The target is PksA, an HTH-type transcriptional regulator from Streptosporangiales: MPKIVNHRERREEVVEAARRVILRDGIEAATTRAIAREAGYSNGVLTHYFADKDDIMLSALRSSHRRIVERLRAKLSGRAGLAALRELLLDNLPLDDERVQESGLEVGFWSRSLTSPDLLAAQRAEAGQLRYLVRSLLGAAADTGEITTAEDLDDVTERLLALVDGLSLHHLLYPDRAGAGRLERLLHAELDRLRDPAAPADATATAGSTGTPATAGSTGTPGTGDGRAPRDAPQDNNA

Our starting design is a 68-residue minibinder: RMSKEAQALFFDLLLAVWLFVLNIGDMIEEAEDSGHATPETERELRELLRELRKKIRRFKEAVKKEKK

The two are predicted to dock like this:
């Protein structure tokens, strides 16, 4: 009893053990017994800190997101605008072993959240933080002329987030086709389109004068008054 | 319209807010599980809050410096 029990440190050890089990063996294998064994604690210790598996998963997600945000703070210190946005989005791609693990945990959490209202609410809150950050960086880049797109920046934000999520998932499932180099090229190409909105480059090659003939008067008359679908569904047109 | 320096401070502030929310979430769950917040948890929360206030002040100063 008078021992100084550092509950926060022990809880964090269990959360990290849960993260390792989920990444190695998948979410269905992450039972309280498996996590307790991984952490080196009794099962009774785990039930002291966590009510159920969803509670453990939520804590593992928060732990992963803290690691990501701390890494971003270090990488992006003093940066703004498009350069910061590019670094932020690149950091969300699974371009090394740590990011692969982070992406794997995220995908596992997505799957579970589809059938857990509490986890879905947590997922929405975390995604909202990232969305606000991306939208803010896009706004800053537009304000300084670094991007010139005419698109709604909210739509651009959603597209960039969907691209990063899709590229991450494809890397986990199809690493031969969605290798790190391809992920980087696809992200950079998408961001580069924002700096050079679609000019009609092919149109310059085919730009003609106006004067496309408007009419070929060889068509039949439009005077057939039978505009109805012959919905006399029956028969014989068979009918 | 903000300078690049003010924008960078704003971005750093947004990340600090995200960290604060994440840590508050964990501290609330710890208190619910144990029935109380620990003194260590309280100290960490105060430190996080102090750092957040410092970042807010720096951002406000940067914006003020750019006016006129």
């Amino acid at each position: 009893m008078p021992k100084i029990v550092n509950h926060r440190e022990r809880r964090e050890e269990v959360v990290e053990a849960a993260r390792r089990v989920i990444l190695r063996d998948g979410i269905e294998a992450a039972t309280t017994r498996a996590i307790a064994r991984e952490a080196g604690y009794s099962n009774g210790v785990l039930t002291h800190y966590f009510a159920d598996k969803d509670d453990i998963m939520l804590s593992a997600l928060r732990s992963s997101h803290r690691r990501i945000v701390e890494r971003l703070r270090a990488k992006l210190s003093g940066r703004a605008g498009l350069a910061a946005l590019r670094e932020l989005l690149l950091d969300n791609l699974p371009l090394d072993d740590e990011r692969v693990q982070e992406s794997g945990l995220e995908v596992g959490f997505w799957s579970r959240s589809l059938t857990s209202p509490d986890l879905l609410a947590a997922q929405r809150a975390e995604a909202g933080q990232l969305r606000y950050l991306v939208r803010s960086l896009l706004g800053a880049a537009a304000d300084t002329g670094e991007i010139t797109t005419a698109e709604d920046l909210d739509d651009v934000t959603e597209r960039l987030l969907a691209l990063v999520d899709g590229l991450s998932l494809h890397h986990l499932l199809y690493p031969d086709r969605a290798g790190a180099g391809r992920l980087e090229r696809l992200l950079h190409a998408e961001l580069d389109r924002l700096r050079d909105p679609a000019a009609p480059a092919d149109a310059t090659a085919t730009a003609g004068s106006t004067g496309t003939p408007a009419t070929a008067g060889s068509t039949g008359t439009p005077g057939t008054g039978d505009g109805r679908a012959p919905r006399d569904a029956p028969q014989d047109n068979n009918a | 319209r903000m300078s690049k320096e003010a924008q960078a401070l704003f971005f750093d502030l947004l990340l600090a807010v995200w960290l604060f929310v994440l840590n508050i979430g964990d501290m609330i769950e710890e208190a619910e599980d144990s029935g109380h917040a620990t003194p260590e948890t309280e100290r960490e929360l105060r430190e996080l809050l102090r750092e957040l206030r410092k970042k807010i002040r720096r951002f406000k100063e940067a914006v003020k410096k750019e006016k006129k």

The site is largely helical. At one end, the binder's first helix lays Phe11, Leu14, Leu15 and Trp18 against a hydrophobic patch that includes target Val69, Leu72, Leu130, Leu133 and Leu137. Binder Leu19 and Leu22 cover the middle, and farther along, binder Asp26 and Glu29 pair with target Arg11 and Arg62. The binder's second helix reaches target Arg8.

None of these binders has been made or tested, so every structure and outcome we discuss is computed.

## Variant 1: position 19

Once we mutate leucine 19 to tyrosine, the binder is predicted to be neither much tighter nor much weaker. The leucine rests against target Arg66, Glu70 and Arg73. Tyrosine trades Arg73 for Val69 and adds a hydrogen bond to Glu70, an apparently even exchange. We keep the starting design.

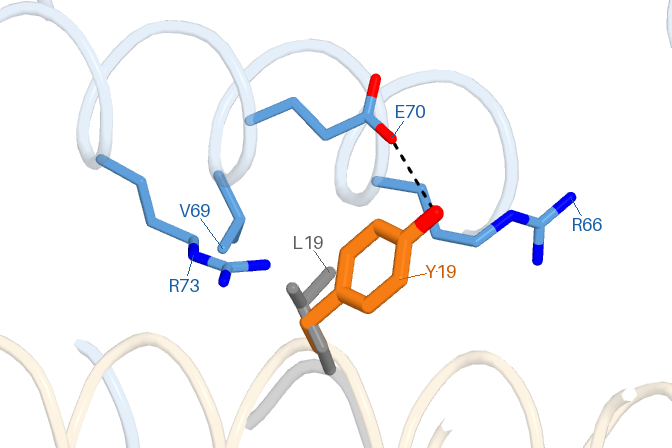
Leucine 19 to tyrosine, with the old side chain in gray, the new one in orange, and target Arg66, Val69, Glu70 and Arg73 in blue. These views use one predicted model apiece and draw its polar contacts as dashes; the discussion ignores those that don't recur across predictions.

## Variant 2: positions 4 and 11

With lysine 4 to histidine and phenylalanine 11 to valine, predicted affinity increases. Binder position 4 gives up a salt bridge with target Glu146 to lie against Arg79. Valine retains the phenylalanine's contact with target Leu137 and adds Leu76, so a compact hydrophobic side chain may fit here more comfortably. We cannot separate the two mutations, and both carry forward.

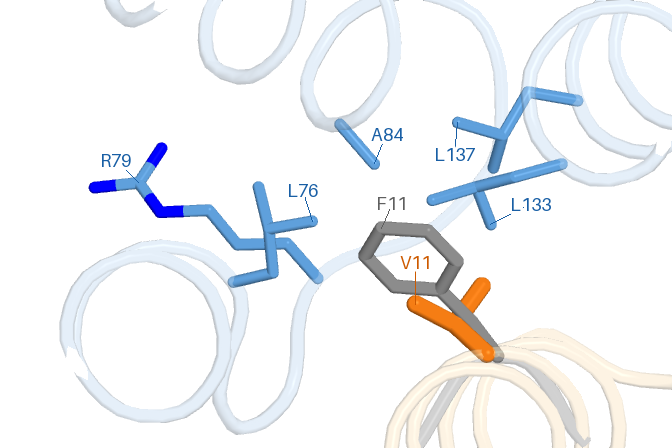
Phenylalanine 11 to valine, near target Leu76, Leu133 and Leu137.

## Variant 3: positions 7, 22 and 39

Next to the best design so far, the variant with glutamine 7 to valine, leucine 22 to histidine and proline 39 to glycine is predicted to bind far worse. Beforehand, binder Gln7 touches target Ala80 and Ala140, Leu22 sits among target Arg62, His65, Arg66 and Glu126, and binder Pro39 has no lasting partner.

The variant cannot be placed reliably on the target, so we have no new contacts to read. Burying a polar histidine could be costly, and glycine could loosen the second helix. We discard all three.

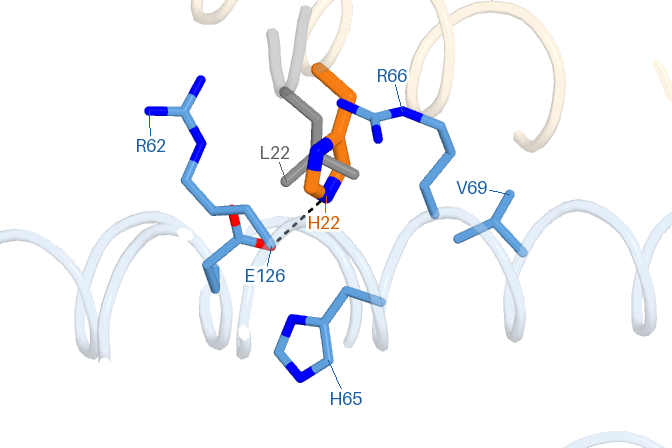
Leucine 22 to histidine, with target Arg62, His65, Arg66 and Glu126.

## Variant 4: positions 4, 10 and 14

The computed verdict on histidine 4 to asparagine, phenylalanine 10 to glutamine and leucine 14 to tyrosine is reduced binding. Asparagine loses the packing against target Arg79, and glutamine loses a light touch on target Tyr132 and Ser136. The new tyrosine stays on target Tyr132 and Leu133 and adds hydrogen bonds to Gln129. Those bonds may not repay the lost packing, and we leave this variant behind.

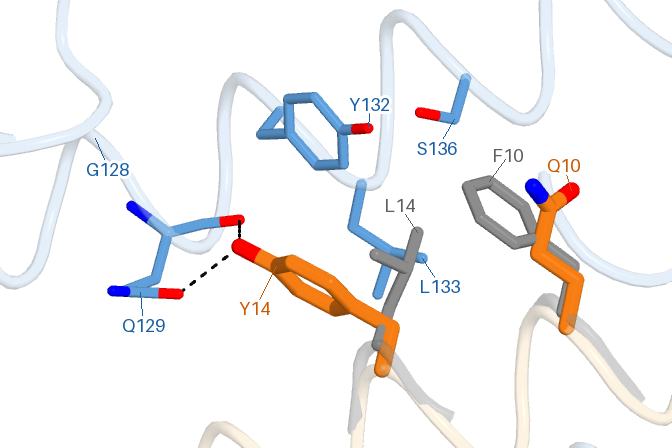
Leucine 14 to tyrosine and phenylalanine 10 to glutamine, beside target Gln129, Tyr132, Leu133 and Ser136.

## Variant 5: positions 1, 15 and 40

Arginine 1 to glutamine, leucine 15 to isoleucine and glutamate 40 to aspartate are expected to leave the binder holding on about as tightly. Glutamine gains a hydrogen bond to the backbone of target Asp143. Isoleucine keeps target Arg73 but swaps Val69 and Leu72 for Leu76, while binder position 40 has no steady partner either way. Nothing carries forward.

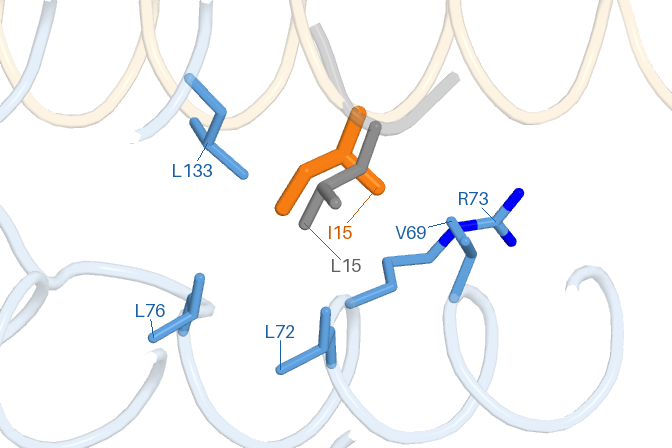
Leucine 15 to isoleucine, among target Val69, Leu72, Arg73 and Leu76.

## Variant 6: positions 1 and 26

Once arginine 1 to leucine and aspartate 26 to glutamate are introduced, predicted binding stays about the same. The leucine settles against target Asp143. The longer acid leaves target Arg62 and Arg66 for Arg11, which may simply exchange one favorable charge pairing for another. The best design so far stands.

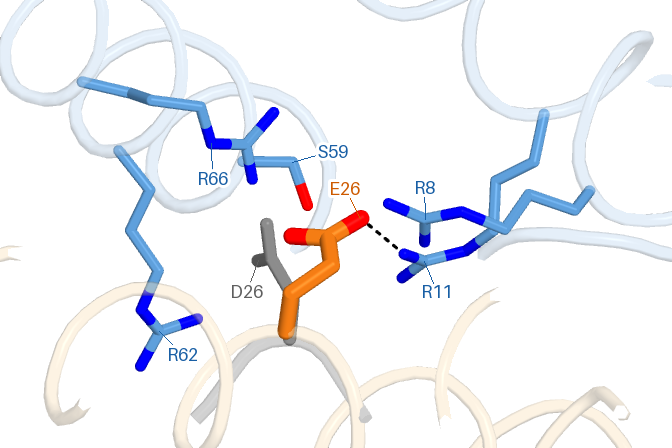
Aspartate 26 to glutamate, with target Arg11, Arg62 and Arg66.

## Variant 7: position 15

With leucine 15 to isoleucine alone, modelled affinity is essentially maintained. Again the side chain shifts from target Val69 and Leu72 toward Leu76. This patch seems to accept either aliphatic shape, and we stay with leucine.

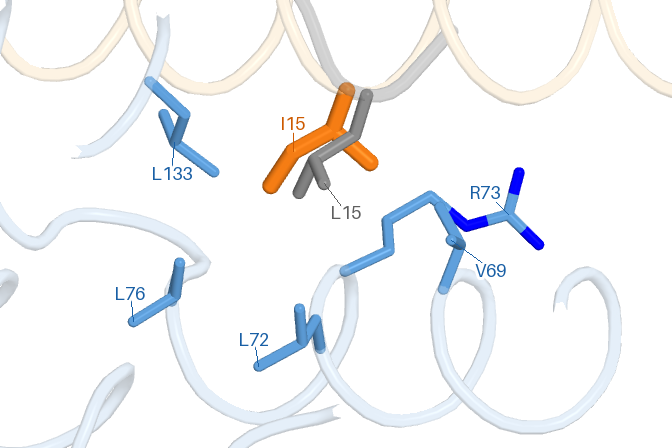
Leucine 15 to isoleucine, facing target Val69, Leu72, Leu76 and Leu133.

## Variant 8: position 32

Compared with the best design so far, the glutamate 32 to arginine variant is predicted to bind better. Neither side chain, late in the first helix, holds a steady contact with the target, and binder Glu29 even loses its salt bridge to target Arg11. The contacts do not explain the gain, though arginine might ease repulsion in this acidic stretch of the binder. We keep it.

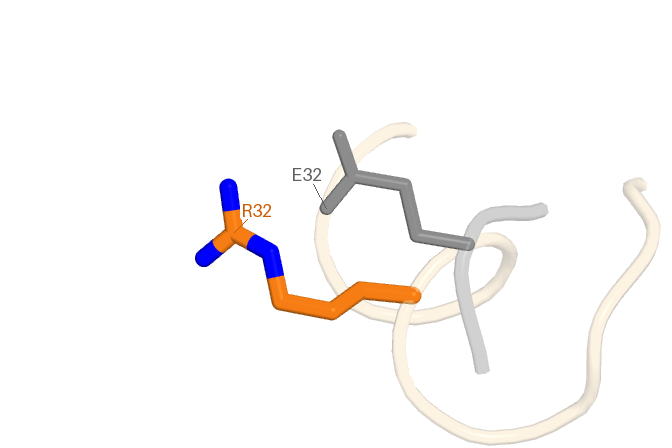
Glutamate 32 to arginine, with no target residue near enough to draw.

## Variant 9: positions 14, 30 and 33

For leucine 14 to isoleucine, glutamate 30 to glutamine and aspartate 33 to serine, the predicted verdict is roughly unchanged binding. Isoleucine preserves the packing on target Tyr132 and Leu133, and binder position 30 stays peripheral. Serine removes a negative charge near target Asp55, but gives up a salt bridge with Arg11 and only grazes Tyr49. These effects may cancel, and we adopt none of the three.

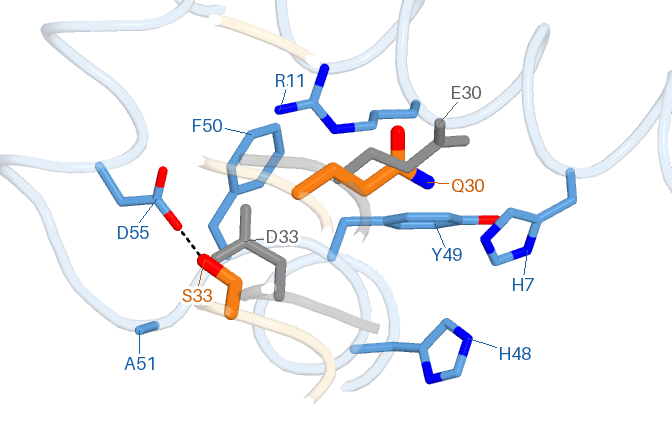
Aspartate 33 to serine and glutamate 30 to glutamine, near target His7, Arg11, Tyr49 and Asp55.

## Variant 10: position 25

Glycine 25 to glutamate is expected to leave the binder holding the target less tightly. Glycine only brushes target Arg62, whereas glutamate forms a salt bridge with it. Elsewhere, some contacts appear while binder Leu19 loses target Arg73. The contacts offer no clear cause, but stripping water from a carboxylate can cost more than a salt bridge returns. Glycine stays.

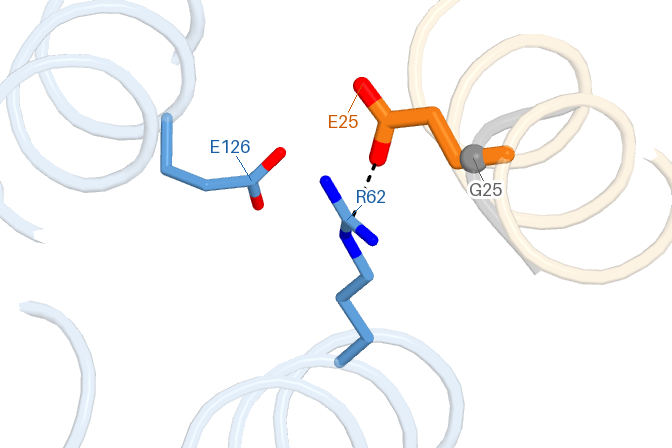
Glycine 25 to glutamate, with target Arg62 and Glu126.

## Variant 11: positions 8, 22 and 33

Take alanine 8 to valine, leucine 22 to phenylalanine and aspartate 33 to serine: the prediction classes this variant as affinity-reducing. Valine adds contact with target Arg79, serine hydrogen-bonds to target His7, and phenylalanine trades target Glu126 for Val69. Meanwhile, binder His4, Val11 and Leu15 each lose some packing, which suggests that the bulkier side chains nudge the helix out of place. We set the variant aside.

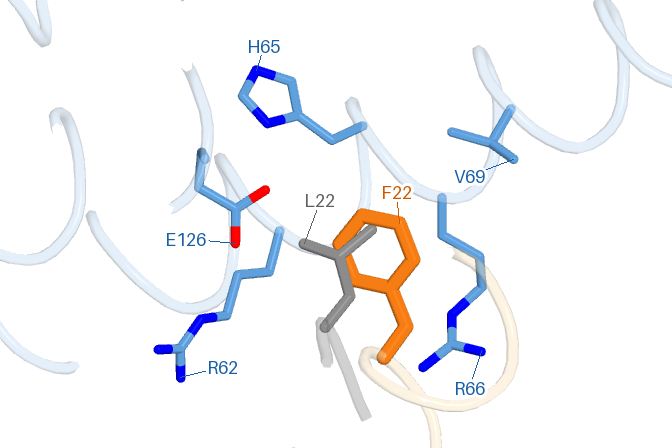
Leucine 22 to phenylalanine, among target Arg62, His65, Arg66, Val69 and Glu126.

## Variant 12: positions 19, 22 and 29

Once leucine 19 to tryptophan, leucine 22 to alanine and glutamate 29 to aspartate go in, the binder is predicted to become far weaker. The two leucines cover the target helix from Arg62 to Arg73, while the glutamate lies near target Asp55. No dependable bound arrangement emerges for the variant. Tryptophan may crowd the interface and alanine may leave a hollow, but we cannot assign the blame. All three are dropped.

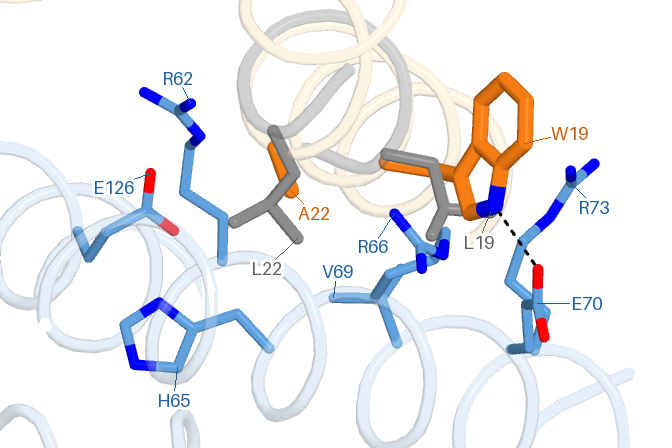
Leucine 19 to tryptophan and leucine 22 to alanine, along target Arg62, Arg66, Val69 and Arg73.

## Variant 13: positions 33, 34 and 51

With aspartate 33 to serine, serine 34 to methionine and glutamate 51 to aspartate, computed affinity rises. Binder Ser33 sheds both the attraction to target Arg11 and the repulsion from Asp55, and hydrogen-bonds to the backbone of Tyr49. Two previously idle positions engage: methionine lies against target His48 and Tyr49, and the new aspartate pairs with target Arg73.

Earlier variants containing Ser33 show no gain, so its companions may matter, though neither is tried alone. All three carry forward.

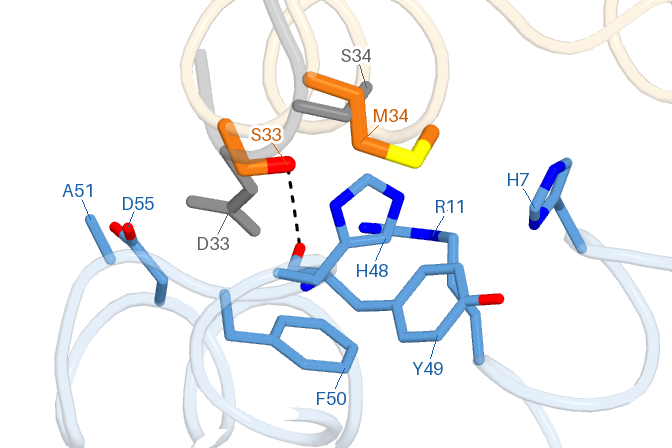
Aspartate 33 to serine and serine 34 to methionine, beside target His48, Tyr49 and Asp55.

## Variant 14: positions 14 and 40

Against the best design so far, the variant with leucine 14 to alanine and glutamate 40 to histidine is predicted to bind far worse. Alanine loses target Tyr132 and scarcely reaches Leu133, while binder position 40 moves from target Arg8 to Ile4. Binder Val11 and Met34 also lose packing. Removing a hydrophobic anchor is a plausible cause, although the histidine may contribute. We keep neither.

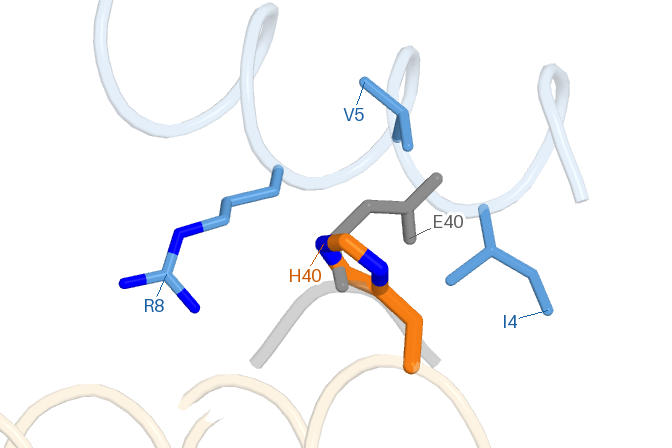
Glutamate 40 to histidine, with the old binder laid onto the new pose, near target Ile4, Val5 and Arg8.

## Variant 15: positions 9, 21 and 26

The modelled verdict on leucine 9 to alanine, valine 21 to phenylalanine and aspartate 26 to glutamate is improved binding. Binder position 9 has no stable partner before or after, and phenylalanine just reaches target Gln129. Glutamate exchanges a salt bridge with target Arg62 for one with Arg11 and hydrogen-bonds to Ser59. That looks useful, but variant 6 includes the same mutation without benefit, so the credit belongs to the set. We keep all three.

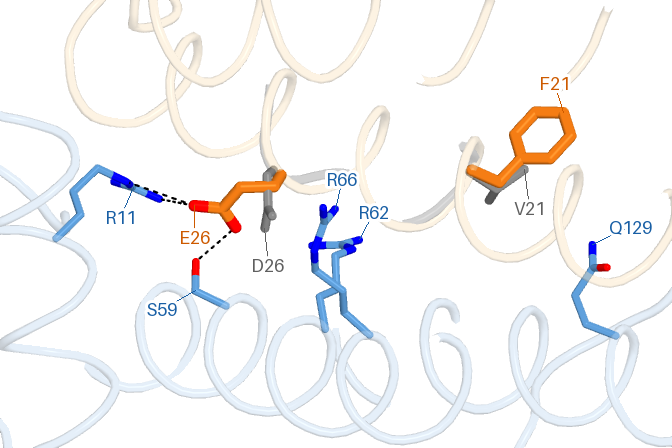
Aspartate 26 to glutamate and valine 21 to phenylalanine, with target Arg11, Ser59, Arg62 and Gln129.

## The design and its target

Variant 15 is our best design overall, predicted to bind far better than the start: RMSHEAQAAFVDLLLAVWLFFLNIGEMIEEARSMGHATPETERELRELLRDLRKKIRRFKEAVKKEKK

It carries the new residues His4, Ala9, Val11, Phe21, Glu26, Arg32, Ser33, Met34 and Asp51.

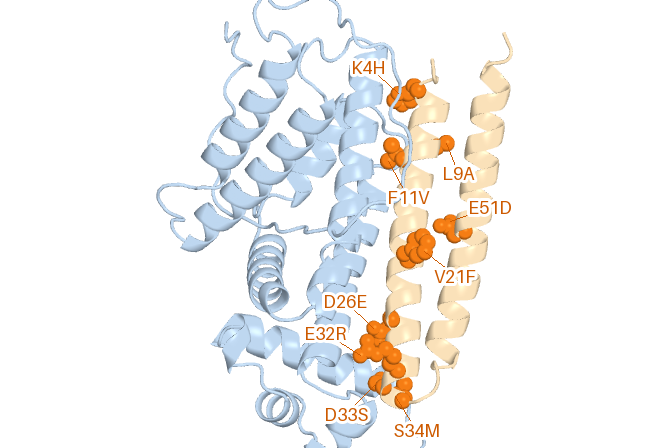
The whole final complex, with the target in pale blue, the binder in pale orange and side chains that differ from the start as orange spheres.

So what does PksA want? The predictions favor a hydrophobic stripe along the binder's first helix: compact Val11, medium aliphatic side chains at 14 and 15, and leucines at 19 and 22, with tyrosine tolerated at 19. Binder Trp18, never varied, sits within that stripe and hydrogen-bonds to target Glu126.

Beyond the stripe, the favored design places binder Glu26, Glu29, Glu30, Glu44 and Asp51 against target arginines. Small, polar Ser33 and hydrophobic Met34 meet target Tyr49, and in the final model binder Arg32 pairs with target Asp55.

The predictions argue against glutamate at binder position 25. With less certainty, because the mutations come in groups, they also argue against alanine or tyrosine at 14 and against replacing Leu22, since every variant that does so fares worse. Above all, they favor preserving the hydrophobic fit, because an added hydrogen bond or salt bridge does not reliably improve predicted binding.